The target is the J domain of the chaperone protein DnaJ from Leptospira borgpetersenii serovar Hardjo-bovis.

Target sequence: SYYDILGVSKSANDEEIKSAYRKLAIKYHPDKNKGNKESEEKFKEATEAYEILRDPKKRQAYDQFG

The site centres on a target helix where hydrophobic I26 lies among positively charged R22, K23 and K27, and continues through H29 in the adjoining loop to D31.

The starting design is an 89-residue minibinder: SEEEEEEADELEALLSEEDRRELDDLLDIFEENIRELKAQGLSEREVRKILRGQAEILKRLGSPPVAKVFRKRGKEAIKRIFGDEEEAQ

From binder helix 2, E22 and D25 form salt bridges with target R22 and K23, while N33 hydrogen-bonds to the backbone of target I26. Binder L26, I29 and, from helix 3, L58 surround that isoleucine. All structures and changes in binding described here come from computation, not experiment. Each round applies swaps to the incumbent, the best binder so far.

## Round 1: positions 42 and 57

Swapping L to K at position 42 and I to T at position 57 is predicted to boost binding. On helix 3, I57 only grazes target A25 and H29, whereas threonine rests against H29 and hydrogen-bonds to it. Loop position 42 has no lasting contact either way, so threonine is the likelier contributor. Elsewhere, binder N33 gains a hydrogen bond to target K32 and binder S63 meets target R22, while binder Q54 loses its hydrogen bond, and F70 its contact, with target I26. Both swaps are kept.

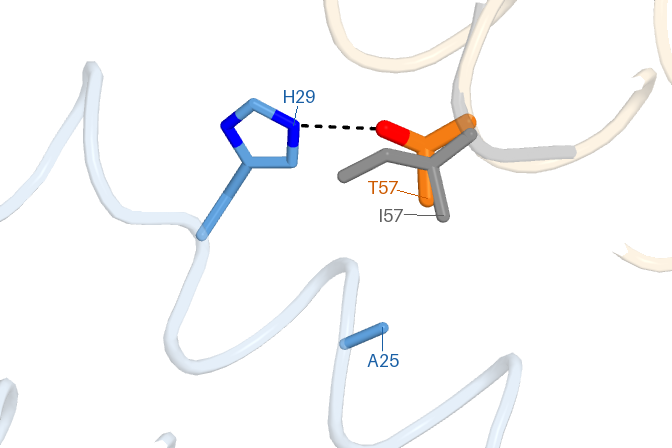
I to T at position 57 beside target A25 and H29, with the old side chain gray, the new one orange and target residues blue. Throughout, dashed lines are the polar contacts of just the one model drawn; the text follows the consensus of the predictions, so the two can differ.

## Round 2: positions 53 and 54

G to S at position 53, with Q to M at position 54, is strongly favored by the calculation. Both sit on helix 3. Glycine hardly reaches the target, but serine hydrogen-bonds to target D31. Methionine keeps glutamine's contacts with target I26 and H29 and adds K32, plausibly because a flexible, nonpolar chain fits this surface. Binder E22 also gains a hydrogen bond to target S19, while binder I50 leaves target D31. Either swap could drive the gain, and both join the incumbent.

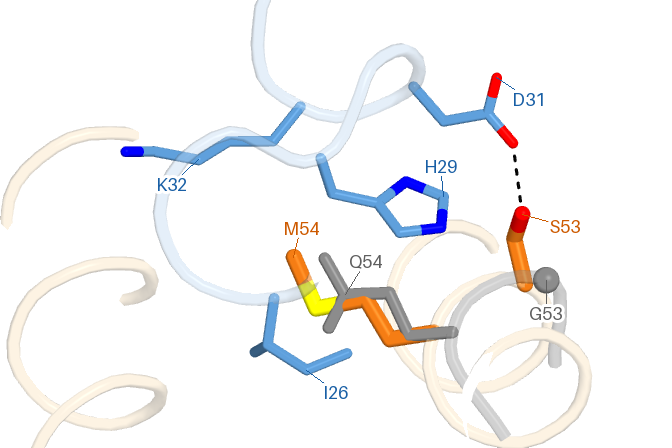
G to S at position 53 and Q to M at position 54, with target I26, H29, D31 and K32.

## Round 3: positions 22 and 50

Changing E to H at position 22 and I to L at position 50 is predicted to be very harmful. The binder docks differently: position 22 leaves target S19 and R22 for target E51 and R54, and position 50, on helix 3, moves from target K32 to H29. Histidine lacks the negative charge for the salt bridge, which may explain the move. The incumbent stays.

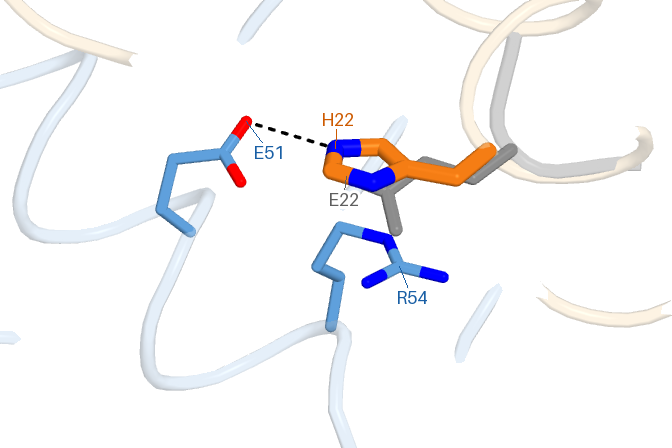
E to H at position 22 with target E51 and R54, the old binder overlaid on the new pose.

## Round 4: positions 22 and 26

E to I at position 22 and L to W at position 26 are together predicted to diminish binding sharply. Binder L26 normally nestles against target K23 and I26. Tryptophan instead lies against target T47, Y50 and E51 in a different pose, with binder I22 beside target R54. Lost charge and added bulk could each unsettle the original fit, and neither swap is kept.

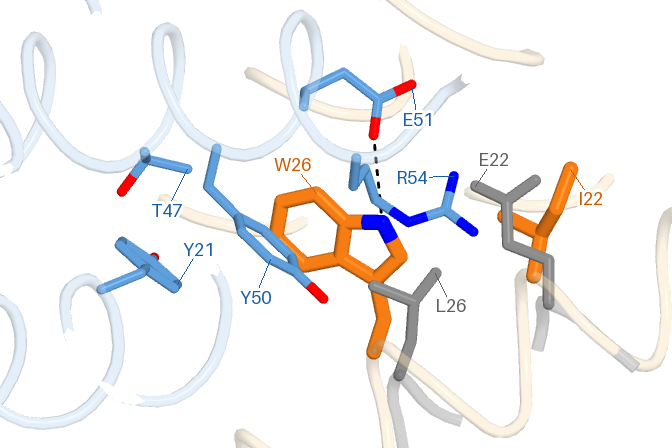
E to I at position 22 and L to W at position 26 near target T47, Y50, E51 and R54, the old binder overlaid on the new pose.

## Round 5: positions 22 and 26

The swaps are E to N at position 22 and L to S at position 26, and the calculation heavily disfavors them. The binder again relocates, its asparagine hydrogen-bonding to target R54 and its serine just brushing target E51. These small, neutral, polar groups presumably replace neither the salt bridge to target R22 nor the hydrophobic cover over target I26. Both are dropped.

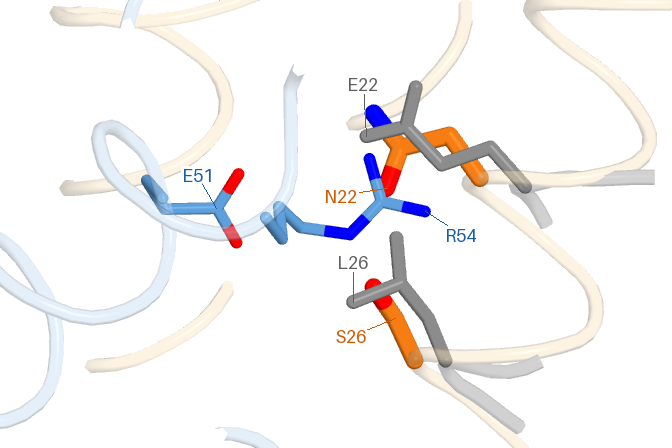
E to N at position 22 and L to S at position 26 with target E51 and R54, the old binder overlaid on the new pose.

## Round 6: positions 22 and 29

Pairing E to G at position 22 with I to L at position 29 is predicted to be severely harmful. No reliable pose emerges, so new contacts cannot be read. Glycine removes the acidic group and tends to weaken helices, while leucine reshapes a side chain that lies against target K23, I26 and K27. Either might be responsible, and the incumbent stands.

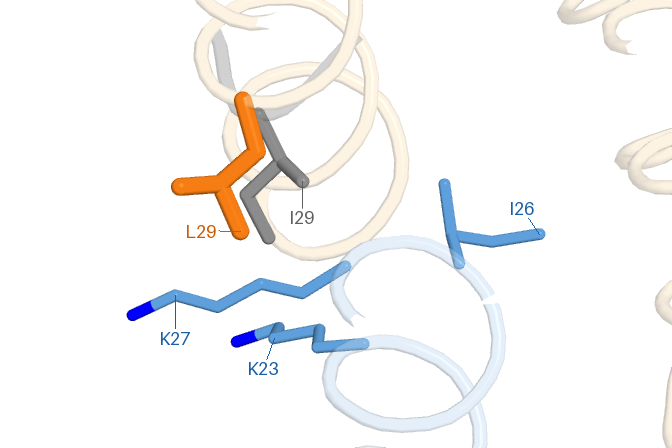
I to L at position 29 with target K23, I26 and K27, the variant overlaid on the earlier pose.

## Round 7: positions 33 and 54

N to Y at position 33, with M to N at position 54, is predicted to diminish binding greatly. Tyrosine still touches target K32 but loses asparagine's hydrogen bonds to that residue and to the target I26 backbone. The shorter N54 retains target I26 and H29 but no longer reaches K32. The pose shifts, separating binder E22 from target S19 and binder L37 from target K32. The pair is discarded.

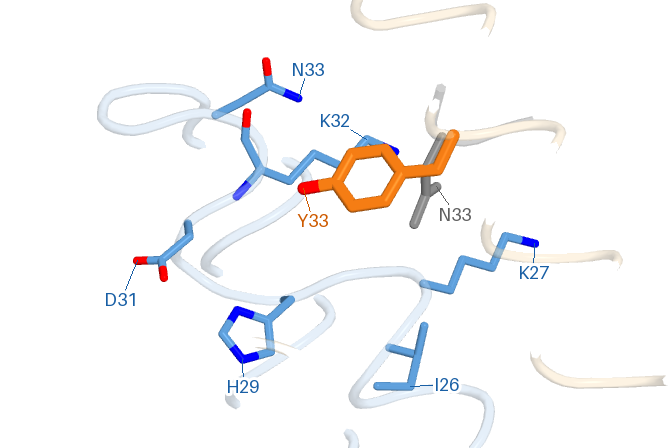
N to Y at binder position 33, with target I26, K27, H29, D31 and K32.

## Round 8: positions 21 and 63

Swapping R to Q at position 21 and S to A at position 63 is predicted to be helpful. Position 21, on helix 2, has no stable partner before or after, and alanine in the loop leans on target R22 as serine does. The contacts do not explain the gain, though shedding positive charge near a basic site might help. Both swaps carry forward.

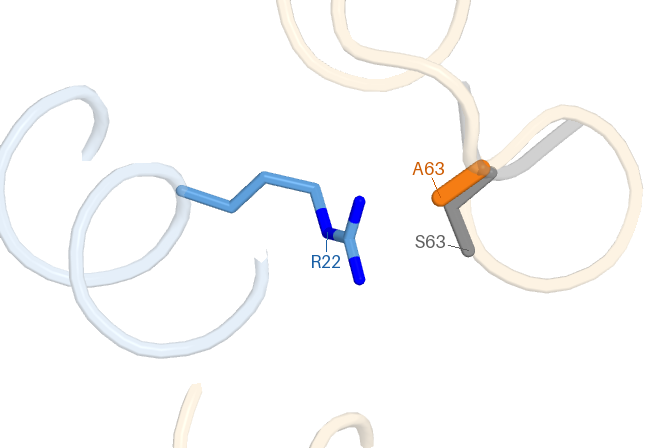
S to A at position 63, beside target R22.

## Round 9: positions 22 and 33

E to D at position 22 and N to Q at position 33 are jointly disfavored by the calculation. Aspartate preserves the bonds to target S19 and R22 but loses touch with K23. Glutamine bonds to the backbone of target I26 and K27 but gives up the hydrogen bond to K32. Binder I29 also leaves target I26, and binder L61 loses its backbone hydrogen bond to target R22. Length seems to matter even when chemistry is conserved. The incumbent remains.

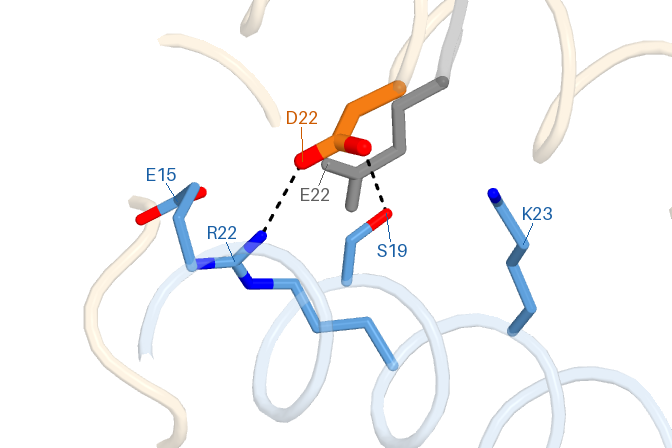
E to D at position 22, with target E15, S19, R22 and K23.

## Round 10: positions 60 and 65

R to E at position 60, with P to K at position 65, is predicted to be harmless. These positions, on helices 3 and 4, make no persistent target contact in either form, which probably explains why even a charge reversal is tolerated. With nothing gained, the incumbent stays.

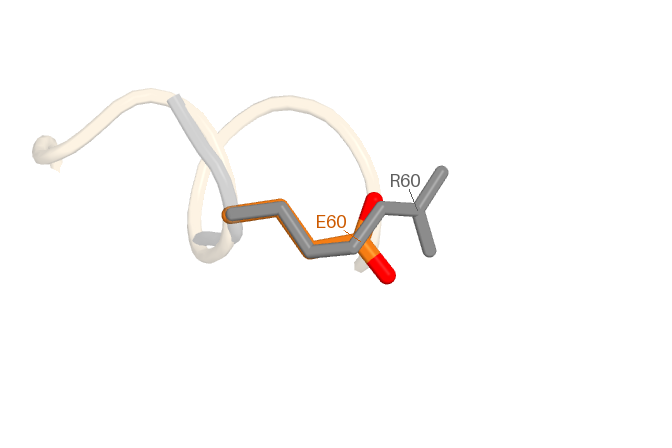
R to E at position 60, with no target residue close enough to draw.

## Round 11: positions 22 and 54

With E to Y at position 22 and M to L at position 54, predicted binding diminishes steeply. The variant has no dependable pose. Tyrosine cannot supply the salt bridge to target R22, and branched leucine may fit less well than methionine among target I26, H29 and K32. Their effects cannot be separated, and neither is retained.

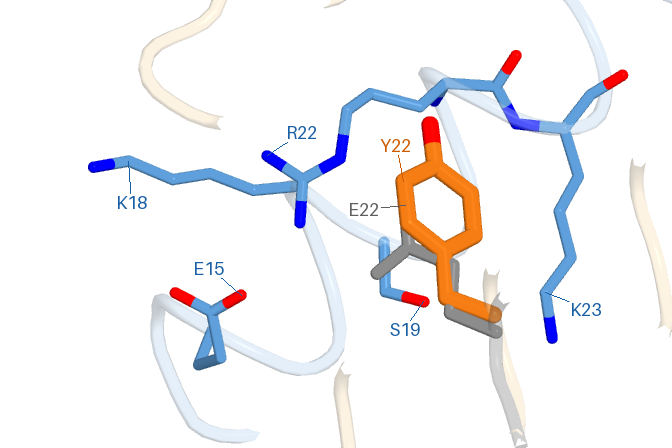
E to Y at position 22 near target E15, S19, R22 and K23, the variant overlaid on the earlier pose.

## Round 12: positions 33 and 84

N to I at position 33, with D to Q at position 84, is strongly disfavored by the calculation. Isoleucine's side chain cannot make asparagine's hydrogen bonds, and in the altered pose it only skims target A25 and I26. Loop position 84 has no regular contact either way, so suspicion falls on position 33. Both swaps are set aside.

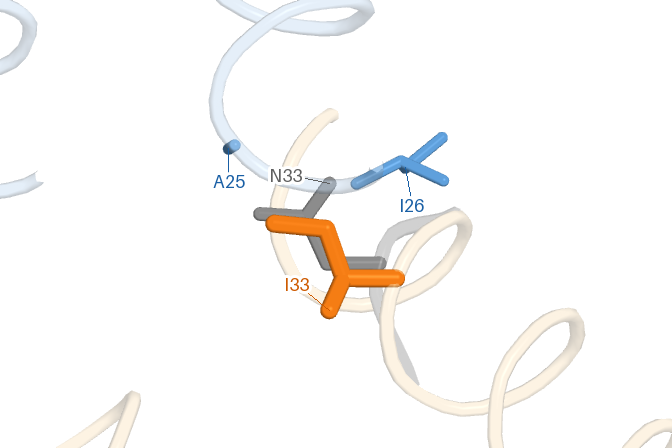
N to I at position 33 with target A25 and I26, the old binder overlaid on the new pose.

## Round 13: positions 26 and 36

Changing L to D at position 26 and E to V at position 36 is predicted to be highly harmful. No trustworthy pose results. On helix 2, aspartate puts a charge where leucine covers target I26, and valine removes a salt bridge to target K32. Both are plausible costs, and the incumbent holds.

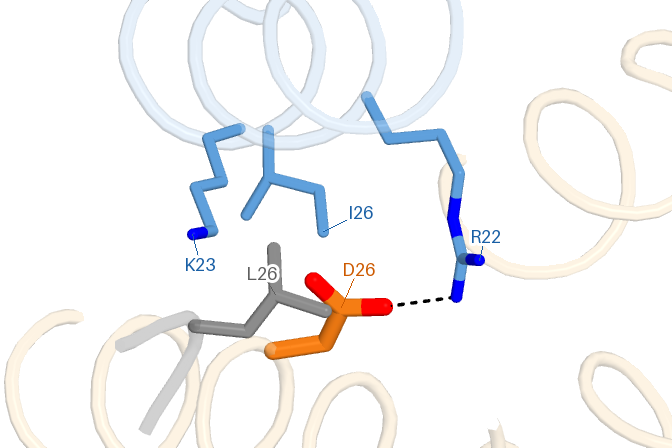
L to D at position 26, with target R22, K23 and I26.

## Round 14: positions 33 and 48

N to I at position 33, now with R to V at position 48, is predicted to diminish binding drastically. The pose changes, leaving isoleucine against target A25 without the hydrogen bonds to target I26 and K32. Position 48, on helix 3, engages the target steadily in neither form, again implicating the lost asparagine. Neither swap is kept.

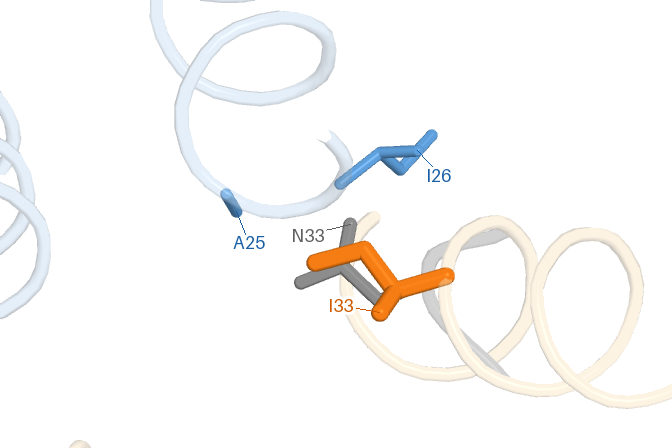
N to I at position 33 near target A25 and I26, the old binder overlaid on the new pose.

## Round 15: positions 57 and 86

T to F at position 57 and E to D at position 86 are together predicted to be harmful. Phenylalanine reaches target A25 and F43 but forfeits threonine's hold on H29. Binder M54 loses target K32, although binder I50 regains target D31. Loop position 86 stays unengaged, suggesting that the ring's new contacts do not repay those lost. The incumbent continues.

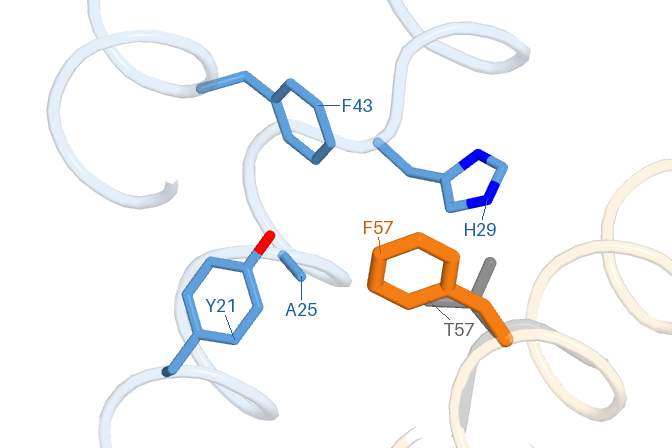
T to F at position 57, with target Y21, A25, H29 and F43.

## Round 16: positions 48 and 88

R to V at position 48, with A to N at position 88, leaves predicted binding essentially unchanged. Neither position has a lasting target contact before or after. Tolerance of valine here supports blaming position 33 in round 14. The incumbent is retained.

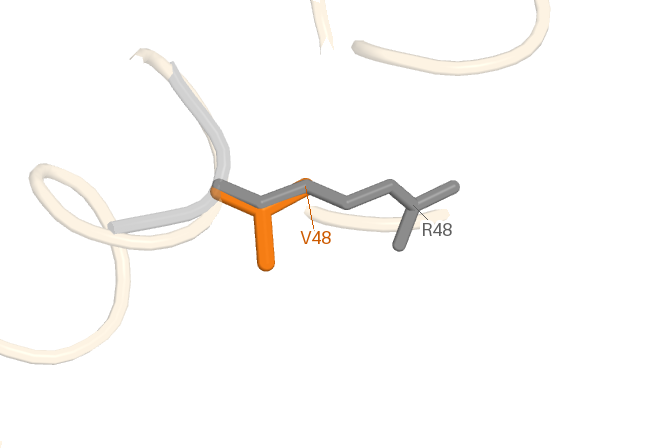
R to V at position 48, with no target residue near enough to show.

## Round 17: positions 65 and 84

Swapping P to T at position 65 and D to Q at position 84 is predicted to be harmless. Both positions remain without a steady target partner, and neither swap is adopted. Tolerance of Q84 likewise points to position 33 in round 12.

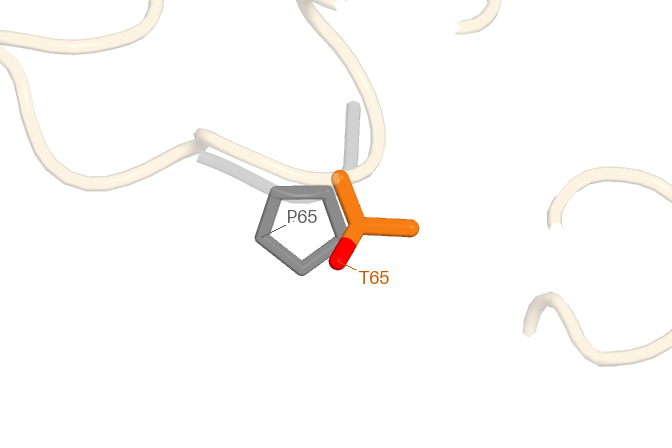
P to T at position 65, with no target residue close enough to draw.

## What this target wants

The best design is the incumbent from round 8, combining the swaps of rounds 1, 2 and 8. It has a confidently modelled interface and is predicted to bind far better than the start.

Final sequence: SEEEEEEADELEALLSEEDRQELDDLLDIFEENIRELKAQGKSEREVRKILRSMAETLKRLGAPPVAKVFRKRGKEAIKRIFGDEEEAQ

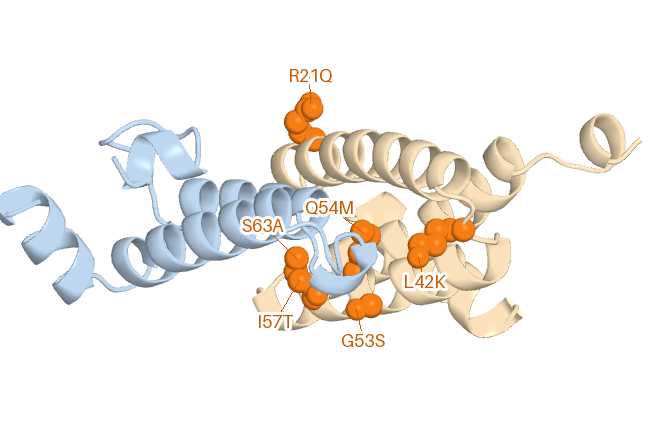
The final complex, with the target pale blue, the binder pale orange and side chains that differ from the start as orange spheres.

On binder helix 2, the predictions favor hydrophobic residues flanked by acids. L26 and I29 cover target I26, while binder E22, D25 and E36 pair with target R22, K23 and K32 respectively. Binder N33 adds hydrogen bonds to target K32 and the I26 backbone.

On helix 3, they favor small hydroxyl side chains at 53 and 57, bonding to target D31 and H29, and methionine at 54, spanning target I26, H29 and K32. Binder L58, L61 and the loop's A63 provide nonpolar contact with target R22.

The predictions argue against replacing binder E22, L26, N33 or M54, or placing a large ring at 57. Every such variant fares worse, even with conservative swaps, although each carries two changes at once. Binder positions 48, 60, 65, 84 and 88 tolerate the swaps tried but offer no predicted gain.